Our target is an HTH luxR-type domain-containing protein from Actinomycetes: MQLAAAGHTVLPPGTAKGLLAGVARSALPDGLTARDVEVLTCLGEGLSNAQIGARLHLTEQTVKGYVSRVLTKLGCTNRTQAGLLAQRYGLGSD

We start from this antibody Fv: VH: QVQLQQSGPELVRPGVSVKISCKGSGYTSTSLWTHWVKQSHAESLEWIGVIRSNGRYTNYNQKFKDKATMTVDISSSTAYLELARLTSEDSAIYYCARGVTLFSPNDYWGQGTLVTVSS VL: DIVMTQTPKFLLVSAGDKVTITCKASQSIDKDLTWYQQKPGQSPKLLIYYASKRHTGVPDRFTGSGYGTDFTFTISTVQAEDLAVYFCQQVYKLPLTFGGGTKVEIK

Modelled complex:
Amino acid sequence: MQLAAAGHTVLPPGTAKGLLAGVARSALPDGLTARDVEVLTCLGEGLSNAQIGARLHLTEQTVKGYVSRVLTKLGCTNRTQAGLLAQRYGLGSD
Amino acid sequence: QVQLQQSGPELVRPGVSVKISCKGSGYTSTSLWTHWVKQSHAESLEWIGVIRSNGRYTNYNQKFKDKATMTVDISSSTAYLELARLTSEDSAIYYCARGVTLFSPNDYWGQGTLVTVSS
Amino acid sequence: DIVMTQTPKFLLVSAGDKVTITCKASQSIDKDLTWYQQKPGQSPKLLIYYASKRHTGVPDRFTGSGYGTDFTFTISTVQAEDLAVYFCQQVYKLPLTFGGGTKVEIK
Repeated sequence: MQLAAAGHTVLPPGTAKGLLAGVARSALPDGLTARDVEVLTCLGEGLSNAQIGARLHLTEQTVKGYVSRVLTKLGCTNRTQAGLLAQRYGLGSD
Repeated sequence: QVQLQQSGPELVRPGVSVKISCKGSGYTSTSLWTHWVKQSHAESLEWIGVIRSNGRYTNYNQKFKDKATMTVDISSSTAYLELARLTSEDSAIYYCARGVTLFSPNDYWGQGTLVTVSS
Repeated sequence: DIVMTQTPKFLLVSAGDKVTITCKASQSIDKDLTWYQQKPGQSPKLLIYYASKRHTGVPDRFTGSGYGTDFTFTISTVQAEDLAVYFCQQVYKLPLTFGGGTKVEIK
């Protein structure tokens, strides 16, 4: 699934939205842990928090925390934005 | 159960390239990560990089960026490591390892591929 | 890159002895540390992940602990079949990095 579900009013250039528009071919931002990359990968695959928990052997509550952290680190306002960003880096499904 | 079978030993001269294969079986999740690891001697393991099973994401240790190229053939569940312009410093055992996640990755290891670079 | 400093490099022990191996990370890696065993002529084998969780089938004598930068791996009563090289690996941040290894020999 490639479509963004949530609109955002405006993001400054150089934010997550700017990165989605112009940076699909560059490396992920510094500061992501391997666990952040794995959670981002799951978001790119469109998994729910329950599904991420099952895959990573984490509780759904723990997954909520990791997802929030990934959104913050990427400057994303919702998981749909993060999922689209993941796919641009090759971390989602086809 | 996942099994990883690597291609056989390589004895090559300096300057050539080699391509090592790592074929998976046992049918696991499409979200698998394949790591490549170099062992120059018994007490030296170096992480070369990781490639996602869809072949679209790679991350290389910067030390190996100009030496190694990782690819995947999705249809055959085979990962490849190509080593370019070999020198004696490249002589080592090369392992593939596969895990479901990056942070708890390496449940399964191939048997290793010995690469010997001789003049 | 996160540097993993593993000590000691070599241990010669008797069967029944306690073995203690440490790894220090150059920065916090939370609990994202893995311990491998490599017996002569074999591939590395996962023993401990997430600093302290034993992988399936790993005997109780193998334990791990630690958080942040200081990690410890222990074999409570070493057995002859534990002759191997042991490695830590941080799995916190790419590139993933190994410690320098500890060779354990049994008298």

The site is a helical surface carrying Ala34, Arg35, Val37, Glu38 and Glu45, flanked by the stretches around Leu56 and Gly90. Antibody residues are marked HC or LC, for heavy or light chain, and numbered sequentially along each. Unmarked residues are the target's. Every structure and binding effect here is predicted, not measured.

## Variant 1: HC 56 and LC 91

We begin with HC Arg56→Tyr/LC Val91→Leu. The arginine rests on Gly90, and the valine grazes Ala34. Predicted binding, given this pair, drops sharply. No reliable pose emerges, so contacts cannot tell us why, and the start remains our working design.

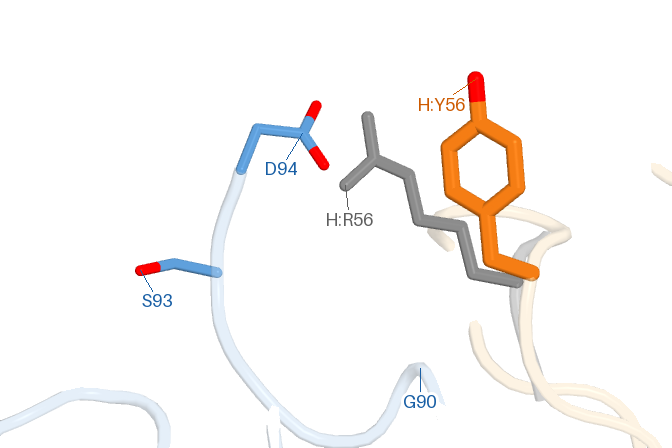
HC Arg56→Tyr overlaid on the earlier pose near Gly90, with the old side chain gray, the new orange and target residues blue. These views use one predicted model apiece and draw its polar contacts as dashes; some don't hold up in repeat predictions, and the text doesn't count them.

## Variant 2: The same two positions

Now take HC Arg56→His/LC Val91→Lys, again beside Gly90 and Ala34. Introducing these is expected to lower binding greatly. The pose is again uncertain, and we cannot separate the two replacements.

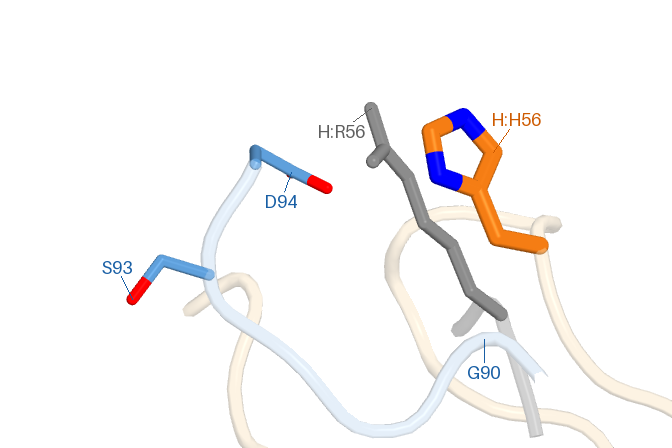
HC Arg56→His with Gly90, Ser93 and Asp94.

## Variant 3: Around Arg35

Next comes HC Phe103→Trp/LC Asp32→Tyr. The phenylalanine lies against Arg35, Glu38 and Leu56, while the aspartate forms a salt bridge with Arg35. The modelled effect on binding is negative. Tryptophan keeps its neighbours and adds Ala34, but tyrosine merely leans on Arg35. Losing the charge pair may outweigh the extra packing.

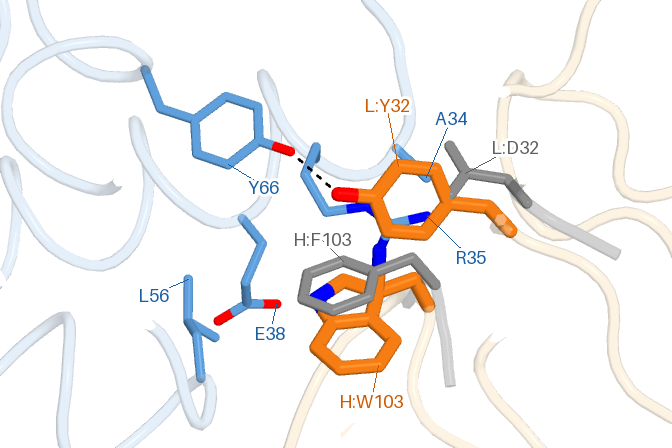
HC Phe103→Trp/LC Asp32→Tyr around Ala34, Arg35, Glu38 and Leu56.

## Variant 4: LC 55 and 94

In LC His55→Asn/LC Leu94→Tyr, neither original residue touches the target steadily. Computed binding rises, and this becomes the working design. The asparagine finds no steady partner, but the tyrosine reaches Ala34, making it the likelier contributor. Elsewhere, LC Tyr49 and LC Tyr50 pick up His57 and Leu58.

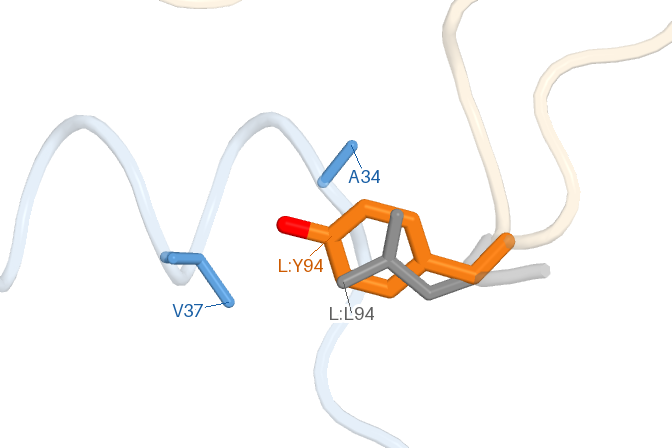
LC Leu94→Tyr beside Ala34 and Val37.

## Variant 5: Facing Glu45

HC Arg52→Tyr replaces a residue that is salt-bridged to Glu45. Introducing it is predicted to raise binding, so we carry it forward. Tyrosine hydrogen-bonds to Glu45 and settles against Thr41 and Gly92. Other hydrogen bonds appear, including HC Thr101 to Glu38, although the recent His57 and Leu58 contacts go. The ring probably helps by adding packing while still offering Glu45 a polar partner.

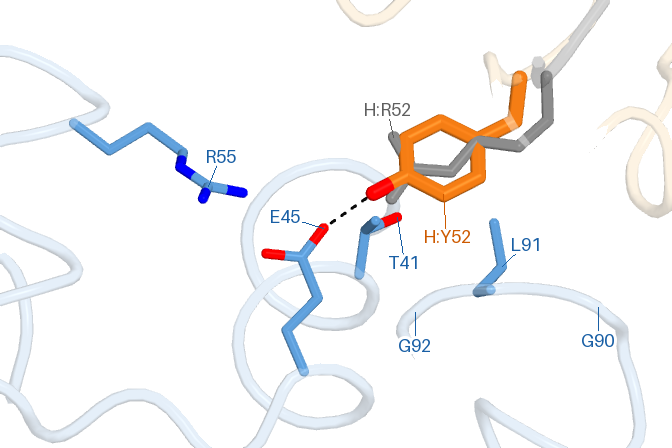
HC Arg52→Tyr among Thr41, Glu45 and Gly92.

## Variant 6: Revisiting LC 94

What about LC Tyr94→Leu? The tyrosine now covers both Ala34 and Val37. The predicted effect on binding is negative. Leucine makes no lasting contact, which suggests that the ring's reach matters at this small hydrophobic patch.

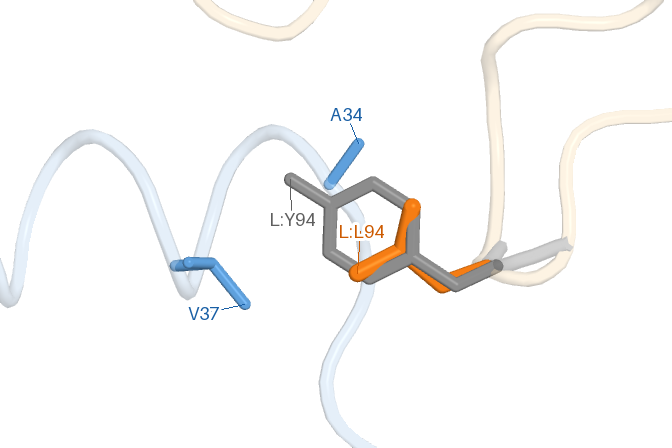
LC Tyr94→Leu opposite Ala34 and Val37.

## Variant 7: Two tyrosines

HC Tyr57→Phe/LC Tyr94→Leu repeats that replacement and also removes the hydroxyl from a ring touching Leu28, Gly90 and Leu91. Modelled binding, given both, drops. Phenylalanine keeps those neighbours while leucine again loses touch, so the LC replacement could be enough to explain it.

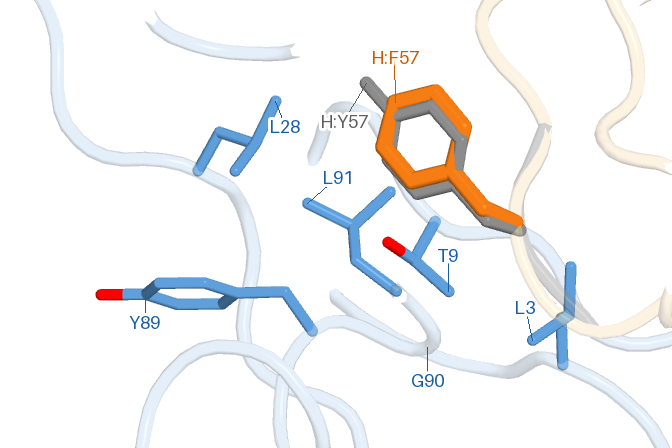
HC Tyr57→Phe near Leu28, Gly90 and Leu91, with the earlier binder overlaid on the new pose.

## Variant 8: HC 101 and LC 93

Consider HC Thr101→Met/LC Lys93→Ala. The threonine hydrogen-bonds to Glu38 and touches Leu56, and the lysine bonds to Asp30's backbone. Introducing the pair is expected to lower binding substantially. Methionine lies against Glu38 and Leu56, alanine just brushes Ala34, and the pose shifts. Both hydrogen bonds disappear, and either loss might contribute.

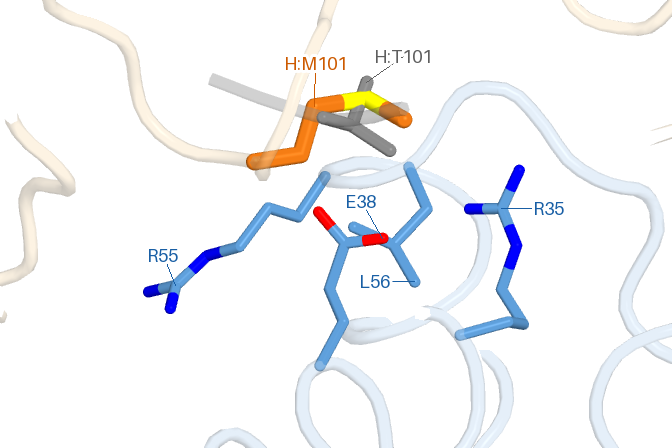
HC Thr101→Met beside Glu38 and Leu56.

## Variant 9: HC 56 and LC 50

Here we have HC Arg56→Tyr/LC Tyr50→Asp. The arginine touches Gly90 and bonds to Gln87's backbone, while the LC tyrosine rests on Arg35. The computed effect on binding is roughly neutral, and the working design stays.

The new tyrosine keeps Gly90 and bonds through its backbone to Arg25. Aspartate forms a salt bridge with Arg35, perhaps offset by LC Lys31 bringing a like charge close. This hints that the LC Val91 replacement hurt our first variant, though the background differs.

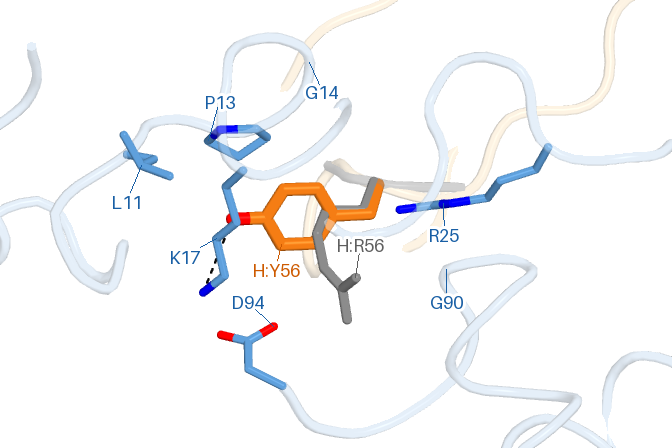
HC Arg56→Tyr near Arg25 and Gly90, with the earlier binder overlaid on the new pose.

## Variant 10: Facing His57

HC Ser104→Tyr puts a ring where a small side chain meets His57. Predicted binding falls steeply. Tyrosine still touches His57, but hydrogen bonds from HC Asn54 to Gly92 and from HC Leu102 to Arg35 vanish. The rigid ring may disturb how the wider interface sits.

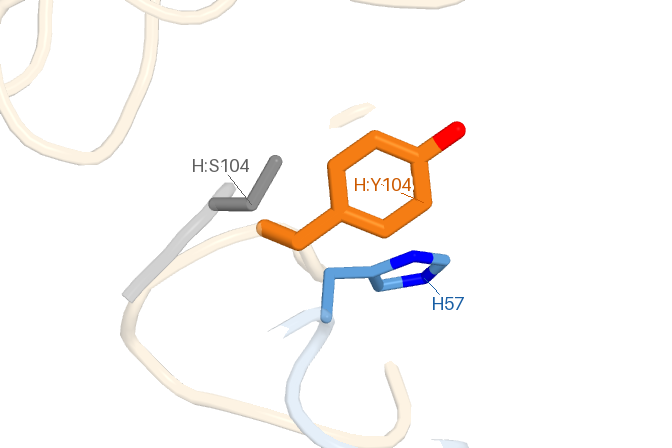
HC Ser104→Tyr against His57.

## Variant 11: HC 101 and LC 94

HC Thr101→Glu/LC Tyr94→His changes a hydrogen-bond partner of Glu38 and the ring over Ala34 and Val37. Introducing these is predicted to weaken binding greatly. Glutamate keeps Leu56 but bonds to His57 instead, and histidine only skims Ala34. An acid near Glu38 and thinner hydrophobic cover are both plausible costs.

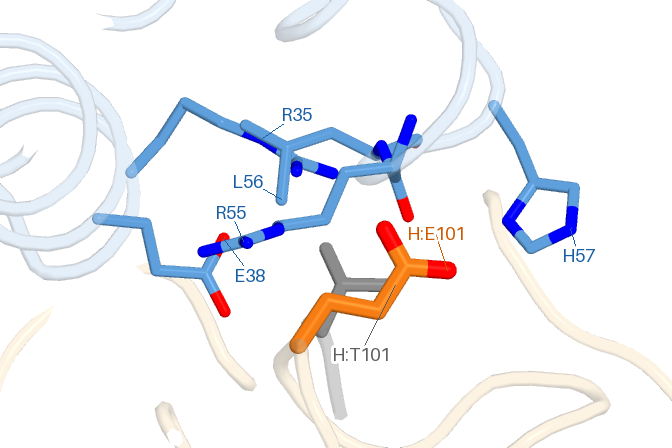
HC Thr101→Glu with Glu38, Leu56 and His57.

## Variant 12: HC 100 and 101

Now look at HC Val100→Ala/HC Thr101→Ile. The valine scarcely meets Glu38 and Arg55, while the threonine engages Glu38 and Leu56. The modelled effect on binding is negative. Alanine stays marginal. Isoleucine contacts Glu38 and bonds to it through the backbone, but leaves Leu56, apparently an incomplete substitute for threonine.

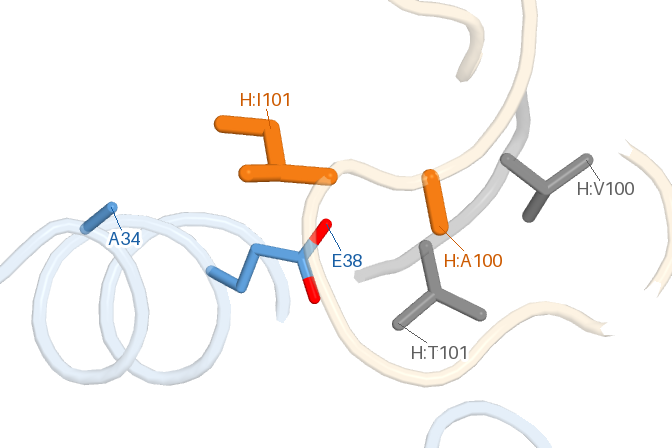
HC Val100→Ala/HC Thr101→Ile near Ala34 and Glu38, with the earlier binder overlaid on the new pose.

## Variant 13: An amide at LC 94

LC Tyr94→Asn exchanges the ring on Ala34 and Val37 for a small polar group. Computed binding, given this replacement, drops sharply. Asparagine has no steady contact, probably because it is too short and polar for that patch.

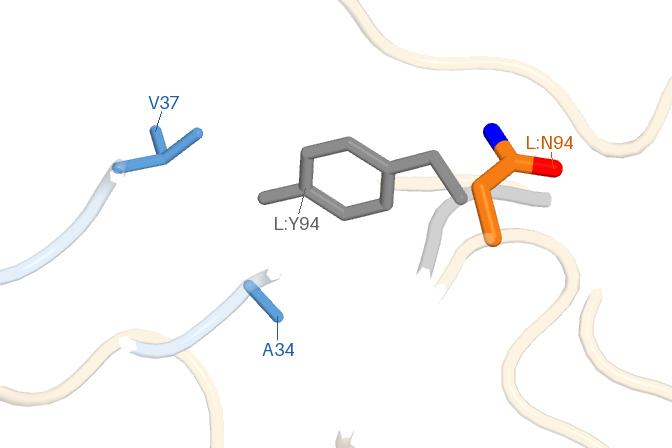
LC Tyr94→Asn facing Ala34 and Val37.

## Variant 14: HC 57

With HC Tyr57→Ile, we replace the ring lying on Leu28, Gly90 and Leu91. Introducing it is expected to lower binding severely. We have no trustworthy pose to inspect, but a branched side chain may be unable to span what a flat ring covers.

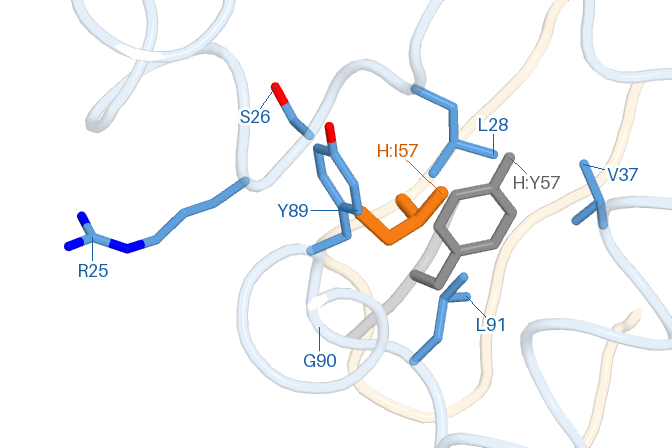
HC Tyr57→Ile with Leu28, Gly90 and Leu91.

## Variant 15: HC 101 and LC 32

HC Thr101→Asn/LC Asp32→Trp involves the hydrogen bond to Glu38 and the salt bridge to Arg35. The predicted effect on binding is strongly negative. Both newcomers touch those partners, but neither interaction survives. Contact alone seems insufficient for these charged residues.

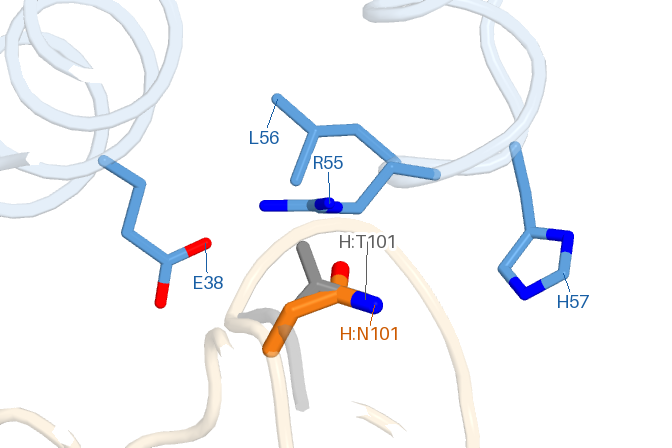
HC Thr101→Asn near Glu38 and Leu56.

## Variant 16: A charge at HC 104

HC Ser104→Lys returns us to the serine touching His57. Modelled binding rises, and we keep the lysine. It also lies against His57, and HC Ser31 gains packing with Arg55, while contacts from HC Tyr57 to Gly90 and LC Lys93 to Asp30 go. A flexible chain may fit better than tyrosine did, but the contacts do not clearly explain the gain.

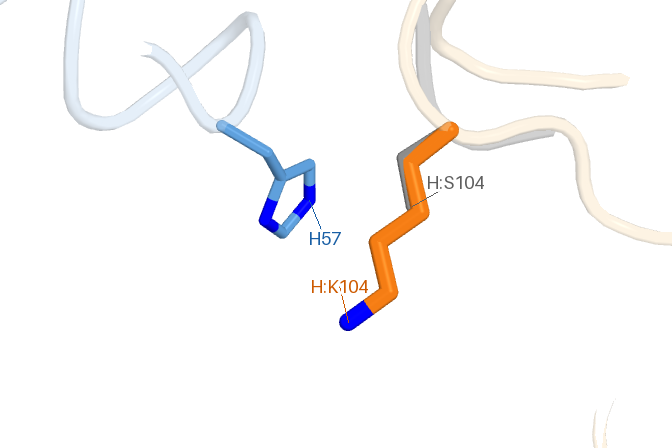
HC Ser104→Lys beside His57.

## What this target wants

Our best design carries HC Arg52→Tyr/HC Ser104→Lys/LC His55→Asn/LC Leu94→Tyr. It is predicted to bind far better than the start, with a confidently modelled interface.

Here is its sequence: VH: QVQLQQSGPELVRPGVSVKISCKGSGYTSTSLWTHWVKQSHAESLEWIGVIYSNGRYTNYNQKFKDKATMTVDISSSTAYLELARLTSEDSAIYYCARGVTLFKPNDYWGQGTLVTVSS VL: DIVMTQTPKFLLVSAGDKVTITCKASQSIDKDLTWYQQKPGQSPKLLIYYASKRNTGVPDRFTGSGYGTDFTFTISTVQAEDLAVYFCQQVYKYPLTFGGGTKVEIK

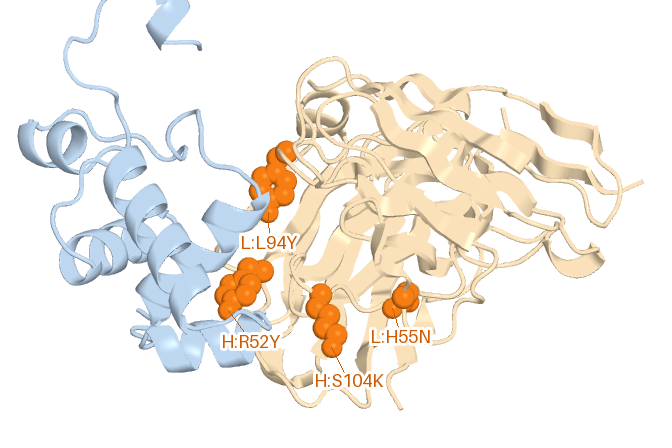
The final complex, with the target pale blue, the binder pale orange and side chains that differ from the start as orange spheres.

At the centre, the predictions favor polar partners for the target's charges: threonine at HC 101 for Glu38, and aspartate at LC 32 for Arg35, though both were only ever replaced alongside something else. HC Trp33, HC Leu102 and HC Phe103 supply the surrounding packing, and LC Tyr92 bonds backbone to backbone with Ala34.

Around that centre, they favor aromatic rings: tyrosine at LC 94 over Ala34 and Val37, tyrosine at HC 52 for Thr41 and Glu45, and a ring at HC 57 against Leu28 and Leu91. At HC 104, beside His57, they prefer lysine.

They argue against tyrosine at HC 104, smaller nonaromatic residues at LC 94 or HC 57, and trading the central polar interactions for bulk. More tentatively, they favor leaving LC Val91 alone.